Client: My target is a DUF2969 domain-containing protein from Ligilactobacillus, possibly just one domain of it. Where does my nanobody sit on it?

Target sequence: MSKREKNIEILEVEKIVDNNTITELTTKDQEVIGRILQDGKRYIAELKNGETFRVSSQAEAMEILLREYHLHR

Starting nanobody: QVQLQESGGGLVQPGGSLRLSCAASGFDPSTTLMYWVRQAPEKGLEWVSTITTSTRAIYYKDSVKGRFTVSRDNAKNTLYLQMNSLKPEDAAQYYCATHDYYHPDKTYRGQGTQVTVSS

A model of the two together, with the target as the first chain:
Amino acid sequence: MSKREKNIEILEVEKIVDNNTITELTTKDQEVIGRILQDGKRYIAELKNGETFRVSSQAEAMEILLREYHLHR
Amino acid sequence: QVQLQESGGGLVQPGGSLRLSCAASGFDPSTTLMYWVRQAPEKGLEWVSTITTSTRAIYYKDSVKGRFTVSRDNAKNTLYLQMNSLKPEDAAQYYCATHDYYHPDKTYRGQGTQVTVSS
Repeated sequence: MSKREKNIEILEVEKIVDNNTITELTTKDQEVIGRILQDGKRYIAELKNGETFRVSSQAEAMEILLREYHLHR
Repeated sequence: QVQLQESGGGLVQPGGSLRLSCAASGFDPSTTLMYWVRQAPEKGLEWVSTITTSTRAIYYKDSVKGRFTVSRDNAKNTLYLQMNSLKPEDAAQYYCATHDYYHPDKTYRGQGTQVTVSS
């Protein structure tokens, strides 16, 4: 049965730095998942290891961060 | 070919409930991360939730936690989003989505299903 699926709490902290919006994602235990940087109409998903992906929506950036975090735990 | 088909949207009053379905074909959804995302008029695409493959972990956007529940039925290749205590800010076109394993910036989404919340 799939009832063992668990909610994992993440925290999003949004900041404005040099007119750019930055969102940092962490777990409840304060483990860094990554960052989302808004670059004009685009978004940059920045992994913990510094690797980046340029995408067109906040949703896509979130998806990349969570996918990469899950695959490398 | 990858196909995703959302259904179950509709019109509800604030506080109401809806259950969305996402039928998947052309791939095995139990082997991929699956997402619910949404788009309100004049807004960008917003992440709502993620369900994973190996740890059975589920992630929710903070504003929907406790009200929305993701589940899946691997025998039917179907992902569900149970939405309770709906608010006007939840009104949007809802999509299920997945990314290609080798190209994480390549997105597959269905046509979406409309959720309207009106008083």

Consultant: The site combines a target strand, Lys6 to Glu12, with a helix carrying Ala59, Glu63, Leu66, Arg67 and His70. All structures and binding effects here are predicted, not measured. Numbering runs sequentially along each chain, without an antibody scheme. Each variant is compared with the parent, meaning the best design so far.

Client: Is H99A, in CDR3, harmful or helpful?

Consultant: Neither, by prediction. The binder's His99 rests against target Glu63 and hydrogen-bonds to it, while alanine only grazes target Arg67. Elsewhere, a salt bridge to target Glu60 disappears and hydrogen bonds to target Glu12 appear, so losses and gains may offset each other. The parent stays.

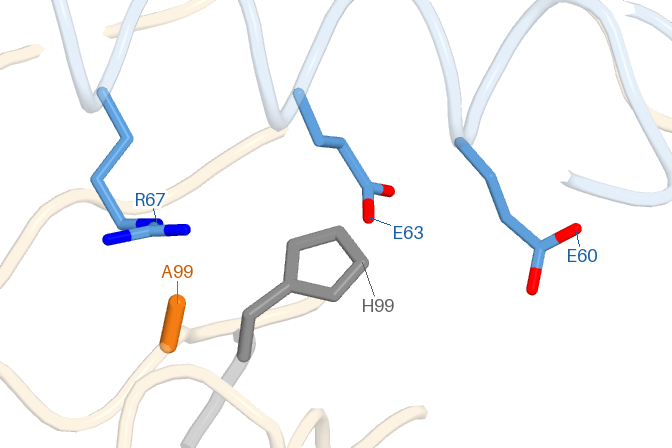
H99A, with the old side chain in gray, the new one in orange, and target Glu60, Glu63 and Arg67 in blue. The close-ups each come from a single predicted structure, whose polar contacts are dashed; the text follows the consensus of the predictions, so the two can differ.

Client: Does Y59V, in CDR2, make the binder stick better?

Consultant: No, predicted binding is far worse. The binder's Tyr59 lies against target Ile8, Ile10 and Leu66, bridging strand and helix. Valine is probably too short to span that hydrophobic patch, though the variant has no reliable placement to confirm it.

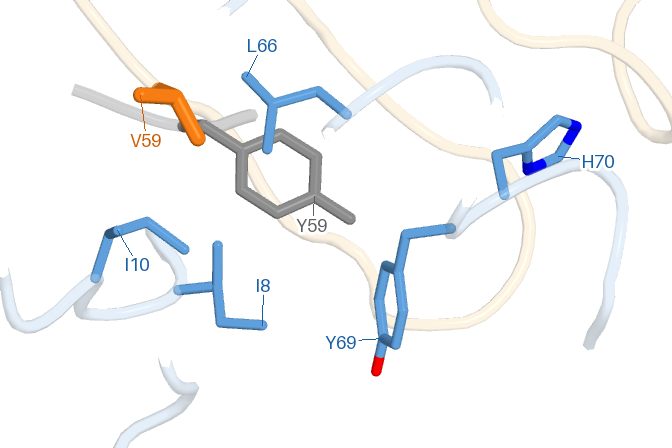
Y59V beside target Ile8, Ile10, Leu66, Tyr69 and His70.

Client: What's the binding outcome of A57T, also in CDR2?

Consultant: A predicted improvement, and this becomes the parent. Both alanine and threonine touch target Ile8, but binder Tyr60 now forms backbone hydrogen bonds with target Ile8 and Ile10, and binder Tyr59 reaches target Tyr69. Threonine branches next to the backbone and favors an extended chain, which may help CDR2 pair with the target strand.

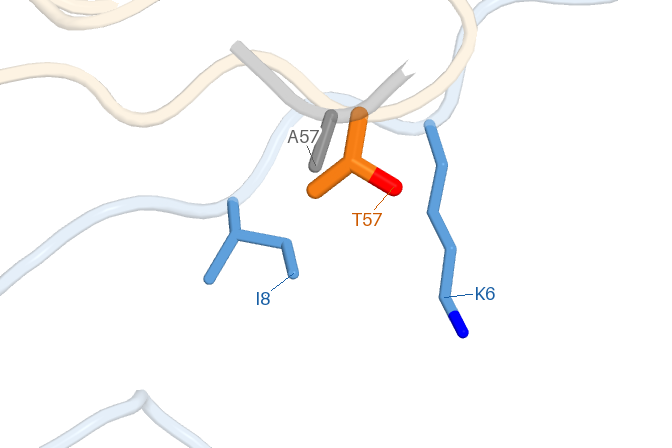
A57T beside target Lys6 and Ile8.

Client: Are the CDR2 swaps T50Q, R56Y and Y59R harmful or helpful together?

Consultant: Very harmful, the predictions say. In the parent, Thr50 grazes target Leu66, Arg56 hydrogen-bonds to the target backbone, and Tyr59 covers the hydrophobic patch. The variant finds no convincing fit. A charged arginine on that patch is a plausible cause, but the swaps cannot be separated.

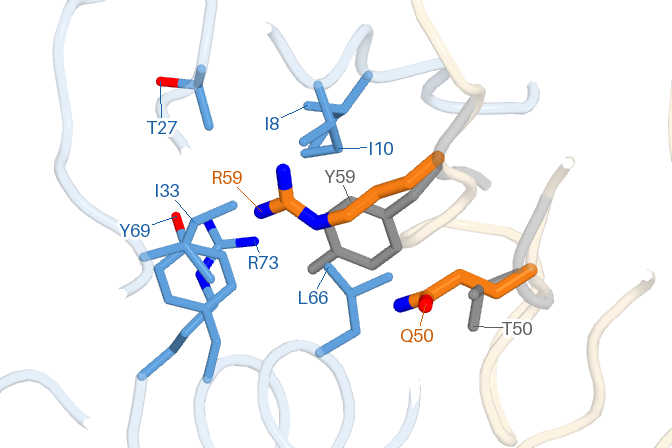
Y59R and T50Q overlaid on the parent's pose, near target Ile8, Ile10, Leu66 and Tyr69.

Client: I'd appreciate your view on T52E and T55E in CDR2, with H99L. Do they improve binding?

Consultant: No, they are expected to weaken it greatly. The parent's Thr52 touches target His70, its Thr55 has no stable partner, and its His99 lies against target Glu63 and Arg67. The variant's position is too uncertain for contacts to explain the loss. Partly burying two new charges could be costly.

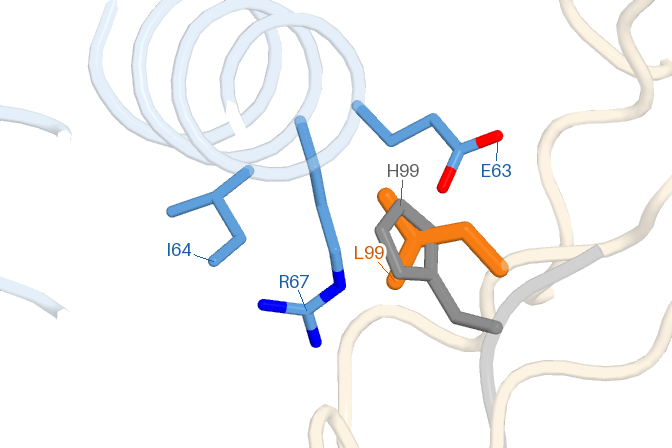
H99L overlaid on the parent's pose, with target Glu63, Ile64 and Arg67.

Client: What comes of T52F alone?

Consultant: A large computed improvement, so it joins A57T in the parent. The binder's Thr52 meets only target His70, whereas phenylalanine lies against both His70 and Arg67. A broad aromatic face suits the flat groups on histidine and arginine, which likely explains the gain. Target Glu63 also trades hydrogen-bond partners, from binder Tyr35 and Thr107 to Trp47 and Thr50.

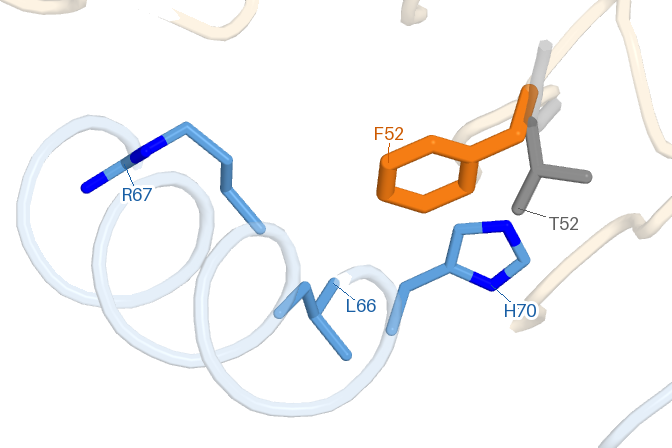
T52F beside target Leu66, Arg67 and His70.

Client: Is Y59H harmful or helpful?

Consultant: Strongly harmful, as modelled. This parent's Tyr59 contacts target Ile8, Ile10, Leu66, Tyr69 and His70, and hydrogen-bonds to His70. Histidine keeps that bond and both isoleucine contacts, even adding a bond to the Ile8 backbone, but loses the packing against the helix. The smaller, more polar ring seems unable to fill the space.

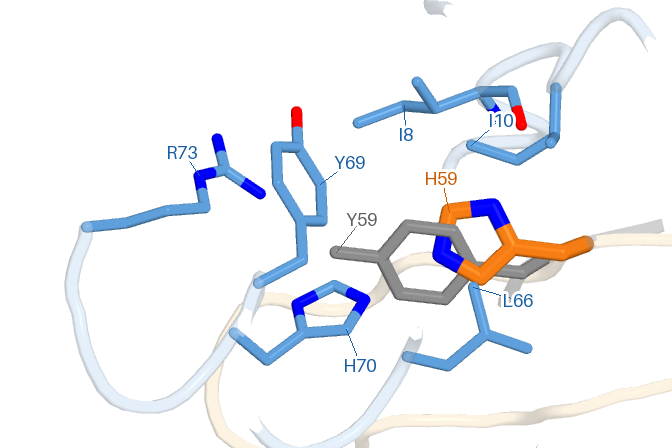
Y59H among target Ile8, Ile10, Leu66, Tyr69 and His70.

Client: Does P104A, in CDR3, give a better grip?

Consultant: No, predicted binding stays roughly where it is. The binder's Pro104 leans on target Arg67, while alanine has no lasting contact. That interaction appears to contribute little, and the parent keeps its proline.

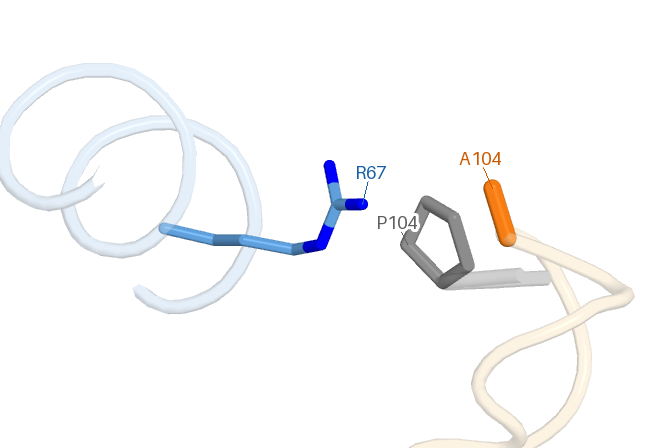
P104A near target Arg67.

Client: What's the outcome of I58H, in CDR2?

Consultant: A reduction in predicted binding. The binder's Ile58 pairs through its backbone with target Lys6 and Ile8. Histidine preserves this, touches target Glu5 and hydrogen-bonds to target Asn7, while bonds to target Gln58 and Arg67 vanish elsewhere. Isoleucine's branched, nonpolar shape may support the binder's strand in a way that extra contacts cannot replace.

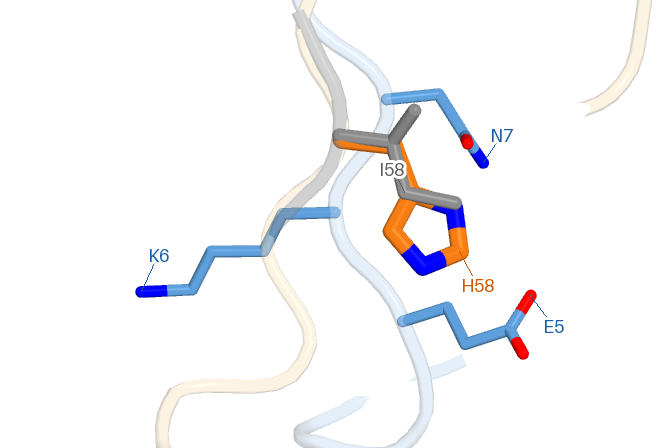
I58H beside target Glu5, Lys6 and Asn7.

Client: Does combining R56Q, Y59W and P104Y help or harm?

Consultant: It harms predicted binding badly. The parent's Arg56 touches target Lys3 and Glu5, its Tyr59 sits between strand and helix, and its Pro104 meets target Arg67. No trustworthy complex emerges for the variant. Tryptophan may be too bulky for tyrosine's place, though the other swaps could contribute.

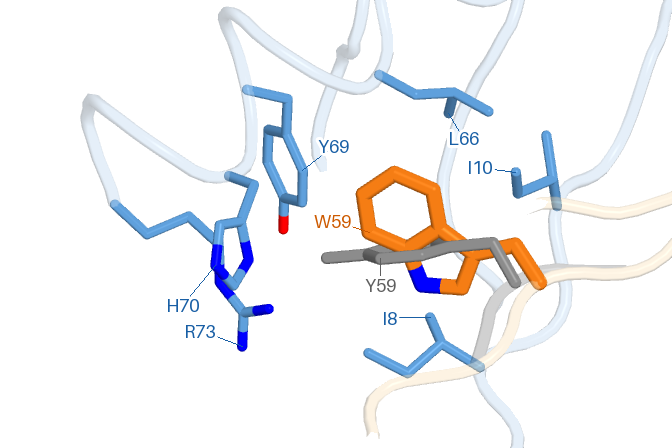
Y59W with target Ile8, Ile10, Leu66, Tyr69 and His70.

Client: Does Y59F make the binder stick better?

Consultant: No, computed binding is far worse. Phenylalanine touches the same target residues as tyrosine but lacks the hydroxyl, and the hydrogen bond to target His70 goes, along with bonds to target Gln58 and Arg67 elsewhere. Taken with Y59H, this suggests that the position needs both tyrosine's packing and its polar tip.

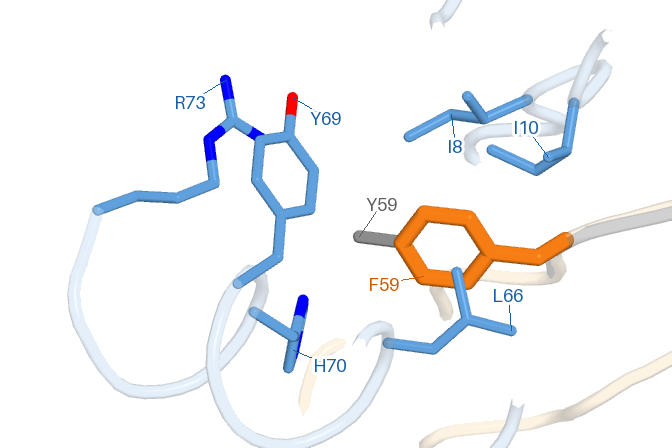
Y59F among target Ile8, Ile10, Leu66, Tyr69 and His70.

Client: What does I58Q do to binding?

Consultant: It brings a large predicted reduction. Of isoleucine's backbone pairings, glutamine retains the one with target Ile8 and loses the one with Lys6. A flexible, polar side chain may let this end of the binder's strand fray.

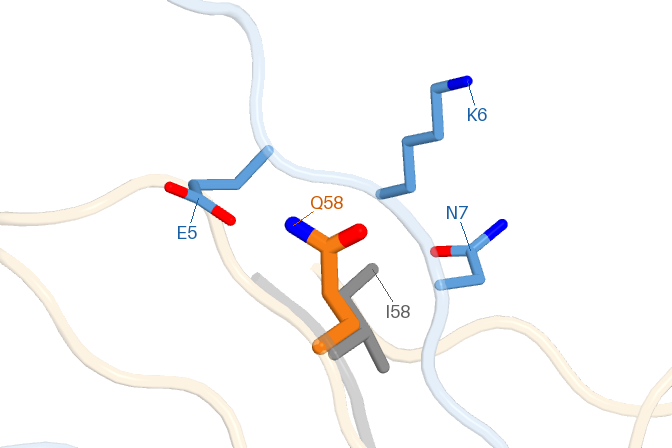
I58Q beside target Glu5, Lys6 and Asn7.

Client: And I58Y, harmful or helpful?

Consultant: Very harmful, by prediction. Tyrosine keeps both backbone pairings, adds packing against target Glu5 and Asn7, and hydrogen-bonds to Glu5, so the contacts don't explain the result. Like histidine and glutamine, it lacks isoleucine's branch next to the backbone, which may be what matters.

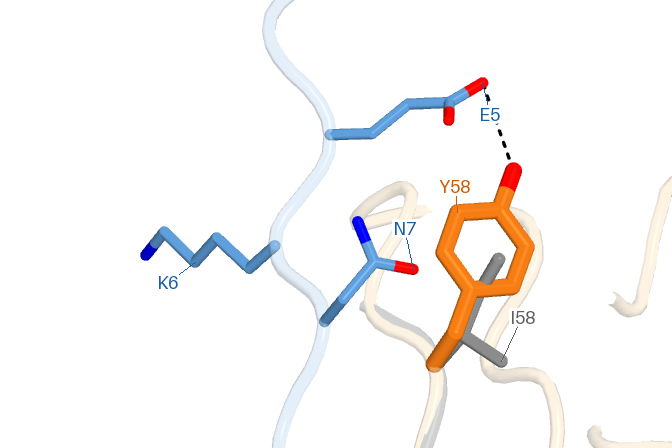
I58Y beside target Glu5, Lys6 and Asn7.

Client: Does R56E, with Y101Q and P104S in CDR3, strengthen binding?

Consultant: No, modelled binding hardly moves, and the parent stays. Binder position 56 gives up target Lys3 and Glu5 and its backbone bond to Lys6. Position 101 loses target Arg67 and Leu71, and position 104 now only skims Arg67. These contacts seem dispensable, although new hydrogen bonds from binder Tyr59 to target Arg73 and binder His99 to target Arg67 may compensate.

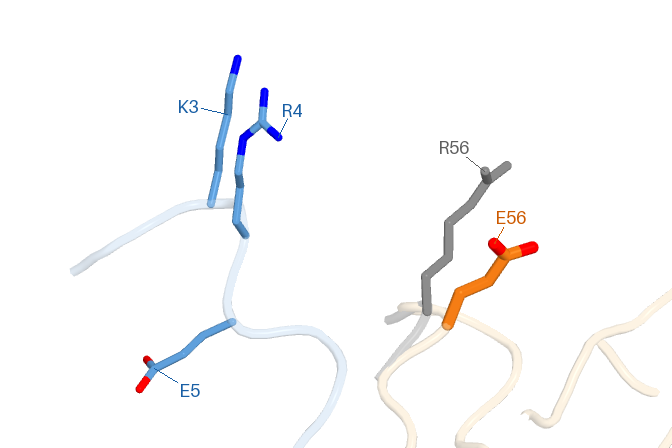
R56E near target Lys3, Arg4 and Glu5.

Client: What's the outcome of T55D, R56G and H99A together?

Consultant: A predicted improvement, and all three enter the parent. The binder's Asp55 keeps threonine's hydrogen bond to target His70 without the packing. Its Gly56 sheds arginine's contacts and just brushes target Lys6, while its Ala99 settles against target Glu63, which histidine scarcely reaches in the outgoing parent. Adding an acid and removing an arginine may suit the target's nearby Lys3, Arg4 and Lys6, but no single swap can take the credit.

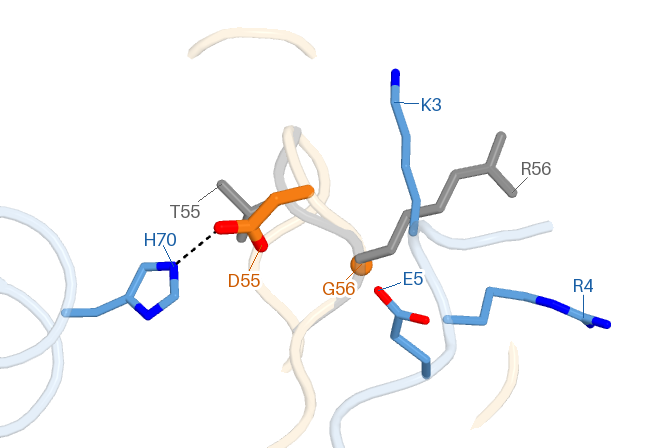
R56G and T55D with target Lys3, Arg4, Glu5 and His70.

Client: Is G56A then harmful or helpful?

Consultant: Neither, according to the predictions. Glycine and alanine both make only glancing contact with target Lys6, so glycine's special flexibility is probably unnecessary here. The parent retains Gly56.

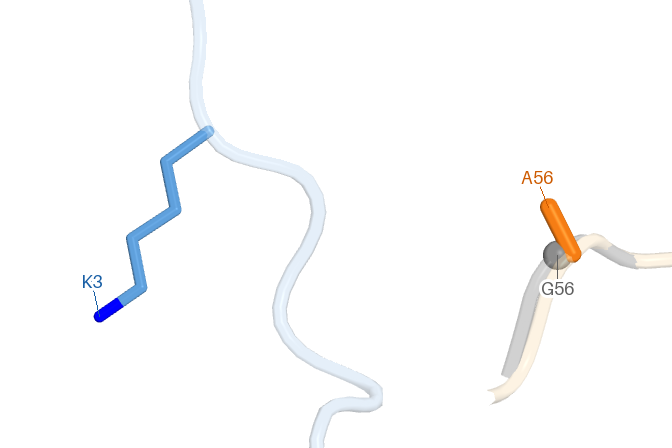
G56A near target Lys3.

Client: Do F52Q and T57Q, with D100W in CDR3, make it stick better?

Consultant: No, expected binding falls sharply. The binder's Gln52 still touches target His70 and bonds to the Leu66 backbone, but loses the ring's contact with Arg67. Its Gln57 keeps target Ile8 and bonds to Arg73, but loses Lys6 and His70. Its Trp100, like aspartate, hardly reaches target Arg67. Binder Tyr59 also parts from target Tyr69 and His70, so disturbed CDR2 packing is a likely cause, though no swap is isolated.

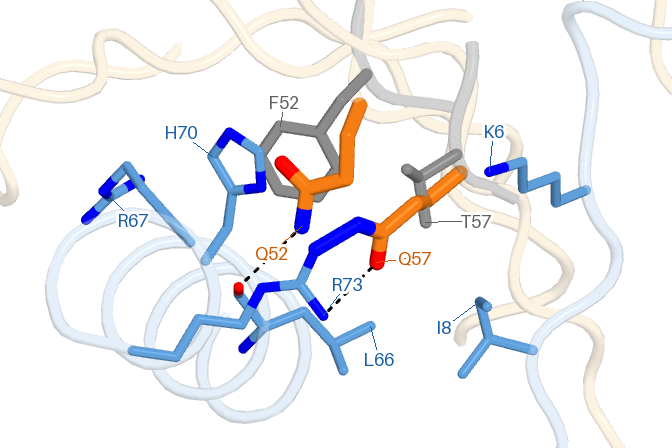
T57Q and F52Q with target Lys6, Ile8, Leu66, Arg67, His70 and Arg73.

Client: Which design comes out best overall?

Consultant: The one carrying T52F, T55D, R56G, A57T and H99A. It is predicted to bind far better than the start, with a confidently modelled interface.

Its sequence: QVQLQESGGGLVQPGGSLRLSCAASGFDPSTTLMYWVRQAPEKGLEWVSTIFTSDGTIYYKDSVKGRFTVSRDNAKNTLYLQMNSLKPEDAAQYYCATADYYHPDKTYRGQGTQVTVSS

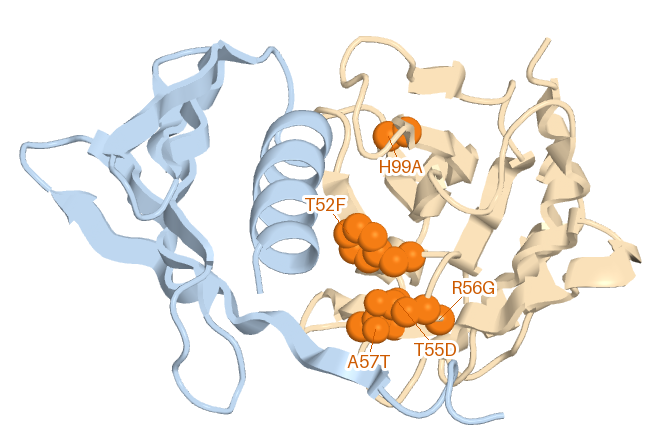
The whole final complex, with the target pale blue, the binder pale orange and side chains that differ from the start as orange spheres.

Client: So what does this target want from a binder?

Consultant: The predictions favor a CDR2 region that pairs with the target strand while covering the neighboring helix. Binder Ile58, Tyr60 and Asp62 supply backbone bonds to target Lys6, Ile8 and Ile10. Side chains branched next to the backbone fare best here: threonine at binder position 57 and isoleucine at 58.

Binder position 59 favors tyrosine, with its ring on the hydrophobic patch and its hydroxyl bonded to target His70. Position 52 favors phenylalanine against target Arg67 and His70. Framework Val37, Leu45 and Trp47 cover the helix around target Ala59, though no swap tests them.

Binder positions 56, 99, 101 and 104 look more tolerant, with small residues at 56 and 99 favored in combination with Asp55. The predictions argue against replacing the binder's Tyr59, even with another aromatic, and against trading its Ile58 for extra polar contacts. Glutamate and glutamine at binder position 52 also look risky, though both appear only in combined swaps.